The target is dihydroorotate dehydrogenase from Geodermatophilaceae, possibly a single domain of it.

Target sequence: MEAAADYQYAPLRIPPGTSRSAAATMLSLQADTGGWELARLQLHPDGTRKVILRRRARLSYLPLPVI

Starting minibinder: GLPLGPNEIALEMELNGKTFYLYVVKGSPYVEVEEDGNTVAALFVTDKKPRLFSVEGEKEKISKKDVKKIAKKVRKYRKSR

Structure prediction before any mutation:
């Protein structure tokens, strides 16, 4: 049960060589501090993870993701 | 792929006759799935519906049906620890 409400989207780049546990910590931090959830993850051959985060627009008063 | 870290475990499973490795991060819902050393999917596996995240702009190798099987294996591992 959810409205197809407007979402705010934000990019996040996780550098190549970042461990899976460090990446998980970065994503958890965005959820805990900004209400962000993972919308898309694109893993590049060099190991870069390009992430699109999303949250409901009503939460836009919360902090934006760090870099 | 990345080497197995100290806070990770690797689970092996077959899907549709192919072998996949599930890299489960301890204390996190985050899971990366590898086939032949290449990450082909990322998932969040929680007590709720698992979420599949696209990897690359290419065709997905992990179906929604496969996601359910992966989540079951990950949850079984977490309960058996």
């Amino acid at each position: 049960m959810e409205a197809a409400a407007d979402y705010q989207y934000a990019p996040l780049r996780i550098p190549p060589g970042t461990s899976r546990s460090a990446a998980a910590t970065m994503l958890s931090l965005q959820a805990d501090t900004g209400g962000w959830e993972l919308a898309r993850l694109q893993l590049h051959p060099d190991g870069t993870r390009k992430v699109i985060l999303r949250r409901r627009a009503r939460l836009s008063y919360l902090p934006l993701p760090v870099i | 792929g990345l080497p197995l870290g100290p806070n990770e475990i690797a689970l092996e499973m077959e899907l549709n006759g192919k072998t996949f490795y599930l890299y489960v991060v301890k204390g996190s819902p985050y899971v990366e799935v590898e086939e032949d050393g290449n990450t082909v999917a990322a998932l969040f596996v929680t007590d709720k519906k698992p979420r599949l995240f696209s990897v690359e702009g290419e065709k997905e190798k992990i179906s929604k049906k496969d996601v359910k099987k992966i989540a079951k294996k990950v949850r079984k591992y977490r309960k058996s620890r």

All structures and binding outcomes here come from computation, and none has been measured experimentally.

## Design 1

What does E8W/T39Y do to the starting binder?

Prediction: The pair is predicted to destabilize the complex severely. Beforehand, binder Glu8 makes a salt bridge with target Arg20 and hydrogen-bonds to its backbone, while binder Thr39 rests against target Leu43. With aromatic rings at both strand positions, no reliable binding arrangement emerges. Lost charge or added bulk could be responsible.

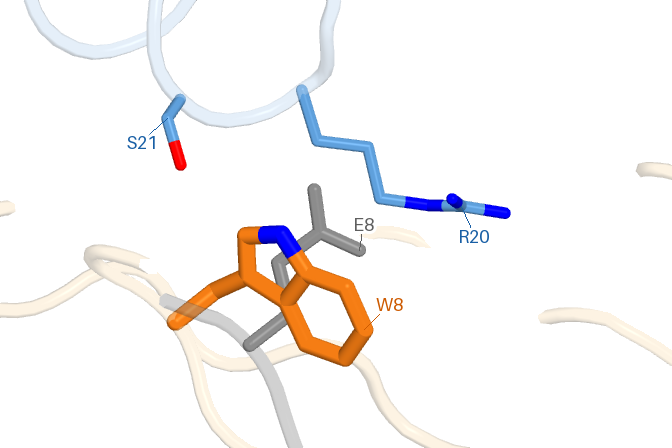
E8W near target Arg20 and Ser21, with the old side chain gray, the new one orange and target residues blue. Each close-up shows one of several predicted models, with close polar atoms joined by dashes; the text goes by what most predictions agree on, which may be fewer bonds.

## Design 2

How does the starting binder respond to the loop change G57T?

Prediction: Predicted affinity is essentially unchanged. Neither glycine nor threonine keeps in contact with the target. The neighboring binder Glu56 gains a salt bridge to target Arg40, without evident benefit, and the change is not kept.

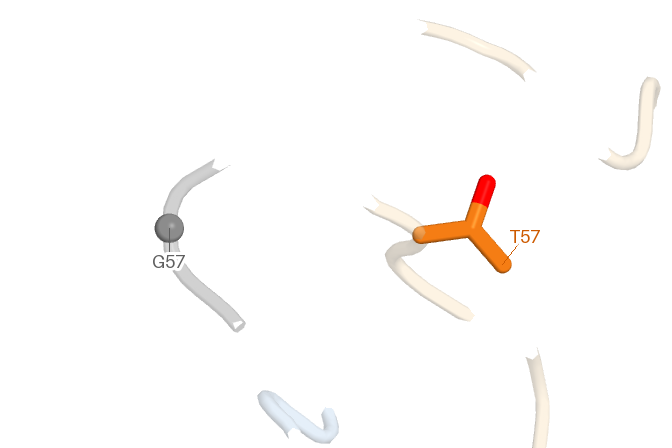
G57T, with the old binder laid onto the new pose and no target residue close enough to draw.

## Design 3

What follows from L4E, which puts an acid in the starting binder's first loop?

Prediction: The predicted effect is neutral. Leu4 only grazes target Arg20, whereas Glu4 forms a salt bridge with it, hydrogen-bonds to its backbone and touches target Ser19. However, binder Leu2, Pro3 and Glu34 lose interactions with that same arginine, so gains and losses may cancel. The starting binder stays.

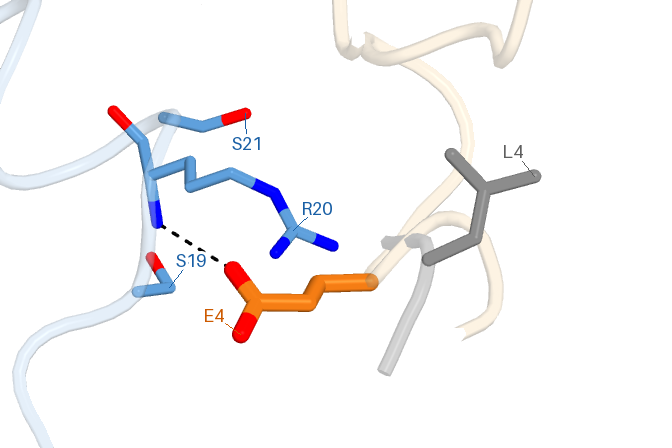
L4E beside target Ser19, Arg20 and Ser21.

## Design 4

How does E32H/F53M compare with the starting binder?

Prediction: Predicted affinity decreases sharply. Binder Glu32 originally pairs with target Arg20 and Arg49, and binder Phe53 lies against target Leu38 and Ala39. The variant cannot be placed on the target with confidence. Histidine lacks the negative charge and methionine the flat ring, and either loss might matter.

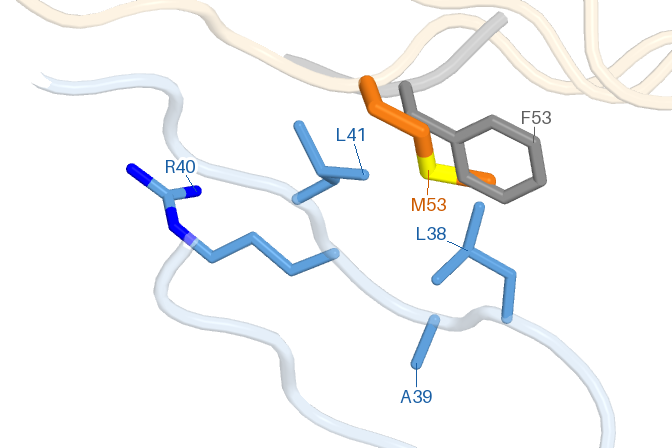
F53M with target Leu38, Ala39, Arg40 and Leu41.

## Design 5

What happens when F44W/V55A enlarges one side chain of the starting binder and trims another?

Prediction: These changes are predicted to stabilize the complex. In the binder's fourth strand, Phe44 touches target Leu27 and Leu38, while Trp44 retains only Leu27. In the binder loop, Ala55 preserves valine's contact with target Leu43 and adds a backbone-to-backbone hydrogen bond to it. A smaller side chain may let the main chains approach, though neither change is tested alone. This becomes the best design so far.

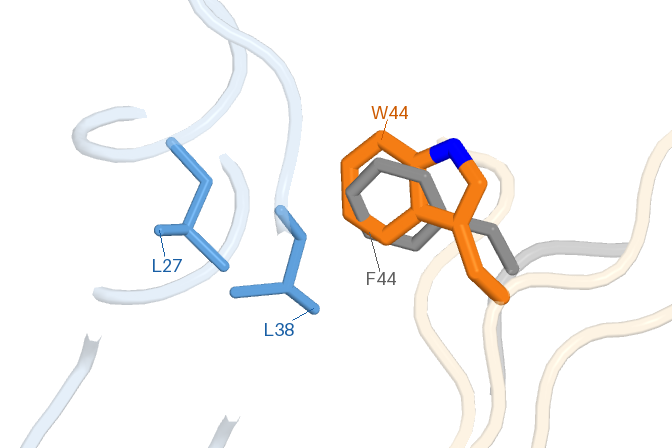
F44W next to target Leu27 and Leu38.

## Design 6

With F44W/V55A carried forward, what does L2G/S54P do?

Prediction: Predicted affinity stays about level. Binder Gly2 loses leucine's packing against target Arg20 but keeps the backbone hydrogen bond, which needs no side chain. Binder position 54, in the fifth strand, only brushes the target as serine or proline. Both side chains appear peripheral, and neither change is retained.

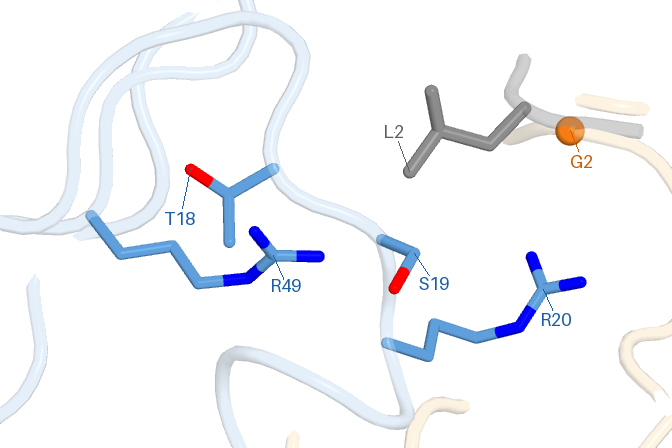
L2G near target Thr18, Ser19, Arg20 and Arg49.

## Design 7

How does the best design so far fare with Y30F/E34A in its third strand?

Prediction: The predicted effect is strongly negative. Binder Phe30 still sits against target Ala24, Leu27 and Leu41, but lacks the hydroxyl with which tyrosine can hydrogen-bond to target Arg49. Binder Ala34 gives up glutamate's salt bridge to target Arg20, and binder Leu2 also leaves that arginine. The lost polar contacts are a plausible cause, but this pair cannot show which matters more.

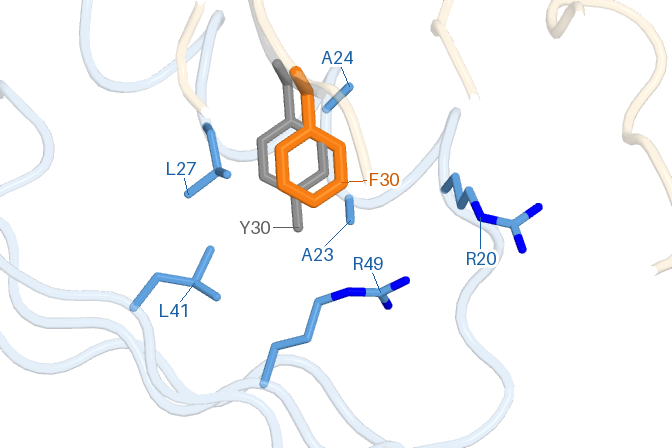
Y30F among target Arg20, Ala23, Ala24, Leu27, Leu41 and Arg49.

## Design 8

What if the only change to the best design so far is E34M?

Prediction: It is predicted neither to stabilize nor to destabilize the complex appreciably. Methionine trades the salt bridge to target Arg20 for a glancing touch, so that bridge seems dispensable. This casts suspicion on Y30F in the previous design, although alanine need not behave like methionine. Binder Glu34 stays.

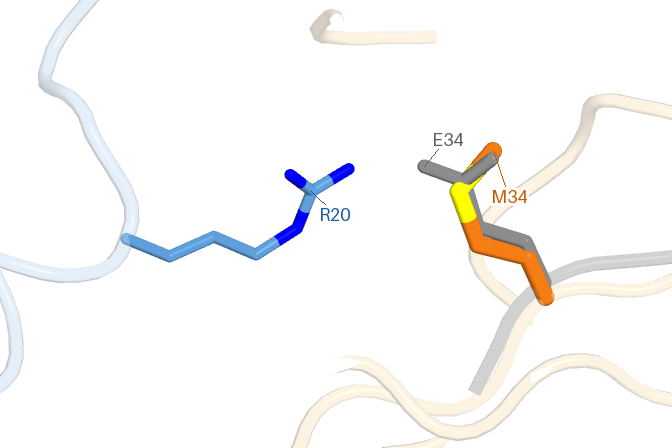
E34M alongside target Arg20.

## Design 9

E8L/R51W replaces charged strand residues with hydrophobic ones. What is the result?

Prediction: Predicted affinity decreases relative to the best design so far. Binder Leu8 cannot keep glutamate's salt bridge to target Arg20, and binder Leu2 and Pro3 lose their hydrogen bonds to it too. Binder Arg51 hydrogen-bonds to the backbone of target Leu38, whereas Trp51 finds no lasting contact. These losses apparently outweigh any relief from removing a positive charge near target Arg54.

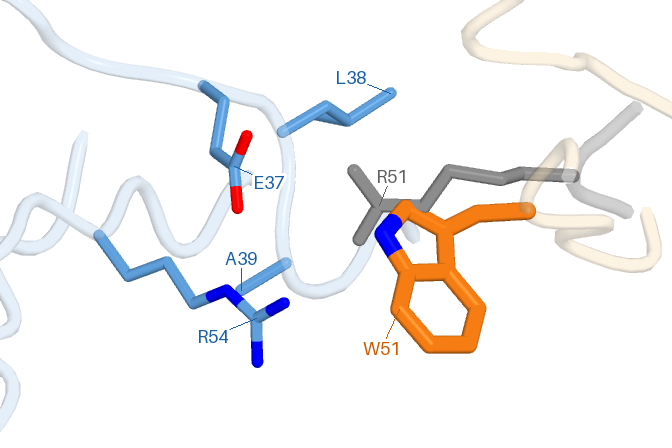
R51W with target Glu37, Leu38, Ala39 and Arg54.

## Design 10

What comes of the conservative pair I62L/V74I?

Prediction: The predicted effect is negligible. Binder position 62 lies in a loop and position 74 in the helix, and neither engages the target before or after. Binder Glu8 gains a hydrogen bond to the backbone of target Ser21, but the best design so far is not displaced.

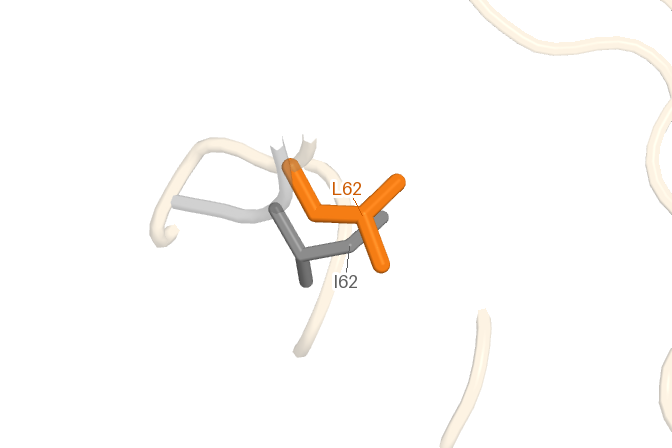
I62L, with no target residue near enough to show.

## Design 11

E34D shortens a binder side chain while keeping its charge. How does the complex respond?

Prediction: The change is predicted to destabilize it greatly. Glu34 reaches target Arg20, but with aspartate the binder has no dependable docked position. Losing the salt bridge is an insufficient explanation, since methionine is tolerated. Aspartate's poor fit to strands may contribute, but the contacts do not settle the matter.

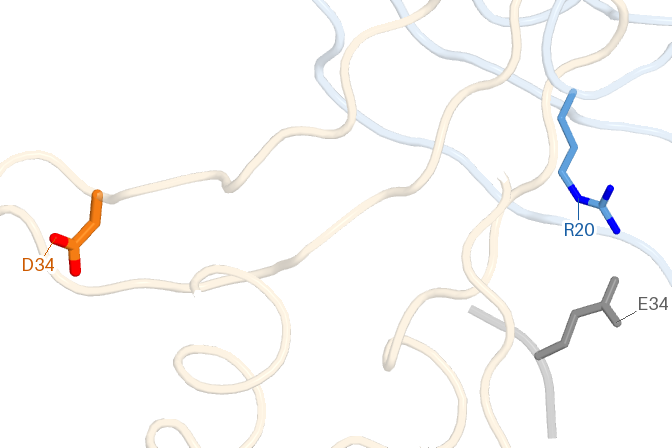
E34D near target Arg20, with the variant laid onto the earlier design's pose.

## Design 12

What does G5M, in the first loop, do to the best design so far?

Prediction: Predicted affinity increases substantially. Gly5 has no steady partner, whereas Met5 rests on Ser21 in the target helix. Elsewhere, binder Ser28 meets target Ala24 and hydrogen-bonds to its backbone, and binder Pro29 settles against target Ser28. Binder Leu2, Pro3 and Val25 give up contacts with target Arg20. Methionine's long, flexible side chain may favor a seating that engages more of the helix. G5M joins F44W/V55A in the best design so far.

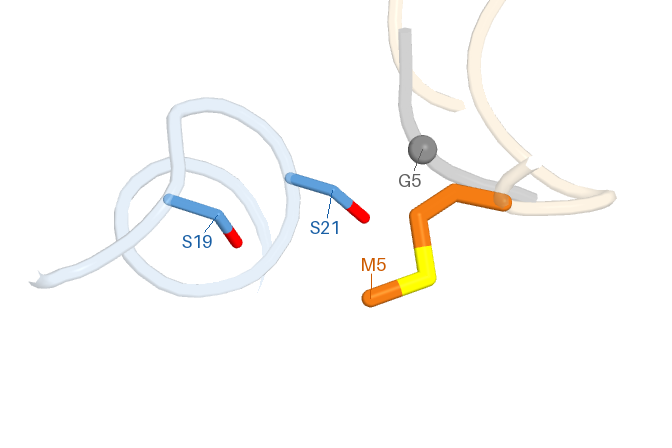
G5M beside target Ser19 and Ser21, with the old binder laid onto the new pose.

## Design 13

With Met5 in place, what is the effect of F53I/E56N?

Prediction: A large negative effect is predicted. Binder Phe53 spans target Leu38 through Leu41. Ile53 loses target Ala39, though it adds a backbone hydrogen bond with target Leu41. Binder Asn56 touches target Gln42 but lacks Glu56's backbone bond with target Leu43. Binder Ser28 and Pro29 also lose their hold on the target helix. Either change could be responsible.

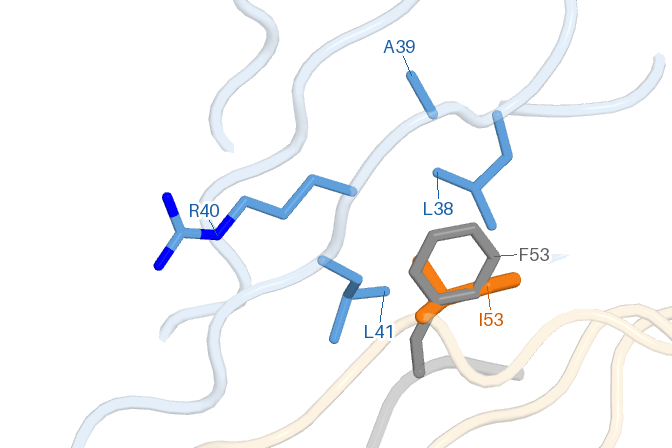
F53I against target Leu38, Ala39, Arg40 and Leu41.

## Design 14

How does V25A/G27S compare with the best design so far?

Prediction: Predicted affinity decreases steeply. Val25, in the binder's second strand, fits against target Ser21 and Ala24, which alanine seems too short to reach. In the following loop, binder position 27 only skims the target as glycine or serine. Binder Tyr30 also loses target Leu41. Reduced packing is a likely cause, although replacing glycine could also strain the loop.

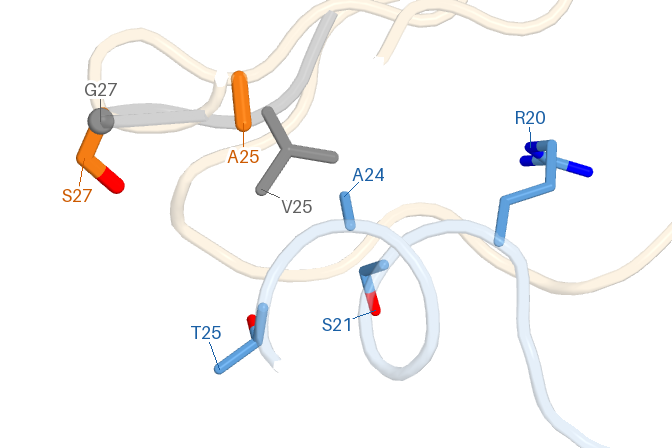
V25A/G27S near target Arg20, Ser21, Ala24 and Thr25.

## Design 15

What does F53I do alone, with binder Glu56 retained?

Prediction: It is predicted to destabilize the complex markedly. Ile53 touches only target Leu38, giving up Ala39, Arg40 and Leu41, and binder Ser28 and Pro29 again release the target helix. This change therefore suffices for a large predicted loss without E56N. A broad ring probably covers the target strand better than a compact, branched side chain.

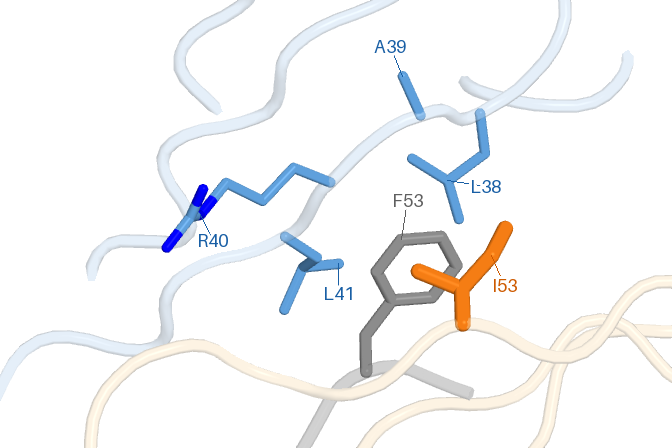
F53I alone, with target Leu38, Ala39, Arg40 and Leu41.

## Design 16

What happens when G57D is added to the best design so far?

Prediction: The predicted effect is heavily negative. Unlike glycine, binder Asp57 touches target Pro45. Binder Ser28 and Pro29 lose their helix contacts, while binder Leu2, Pro3 and Val25 regain contacts with target Arg20, reversing the shift seen with G5M. Aspartate may disturb that seating. Threonine is tolerated here in the starting binder, so glycine itself is not clearly required.

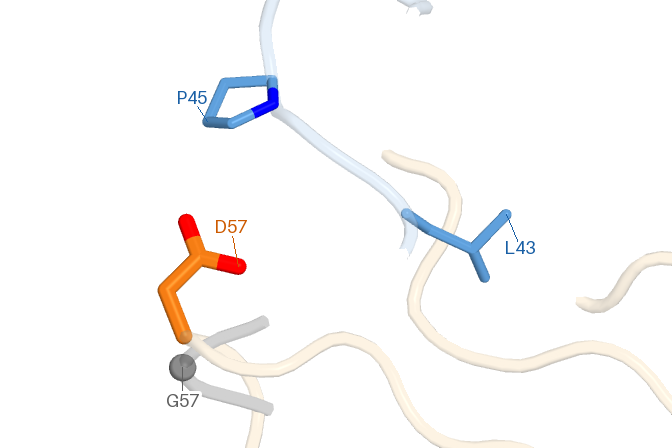
G57D near target Leu43 and Pro45, with the old binder laid onto the new pose.

## What the predictions favor

The best design overall is Design 12, carrying G5M/F44W/V55A, with a confidently modelled interface and much higher predicted affinity than the start.

Final sequence: GLPLMPNEIALEMELNGKTFYLYVVKGSPYVEVEEDGNTVAALWVTDKKPRLFSAEGEKEKISKKDVKKIAKKVRKYRKSR

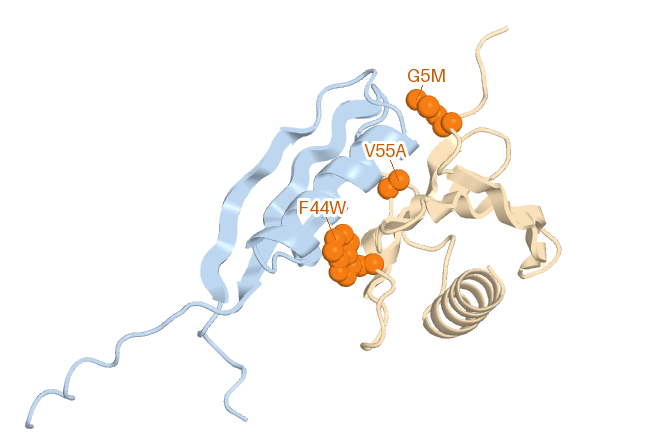
The final complex, with the target pale blue, the binder pale orange and side chains that differ from the start as orange spheres.

The predictions favor a binder that covers both the target helix from Arg20 to Ala31 and the strand from Glu37 to Leu43. Against the helix, they favor methionine at binder position 5, with support from binder Ser28 and Pro29. Valine at 25 and tyrosine at 30 also appear useful, though the evidence comes from paired changes.

Against the target strand, they favor phenylalanine at binder position 53 and backbone hydrogen bonding to target Leu43. A large aromatic at binder position 44 and a small residue at 55 are favored as a pair.

Binder acids at 8 and 32 complement target Arg20 and Arg49 and seem worth keeping, although neither is tested alone. Binder position 34 accepts glutamate or methionine. The clearest things to avoid in the binder are aspartate at 34 or 57 and isoleucine at 53.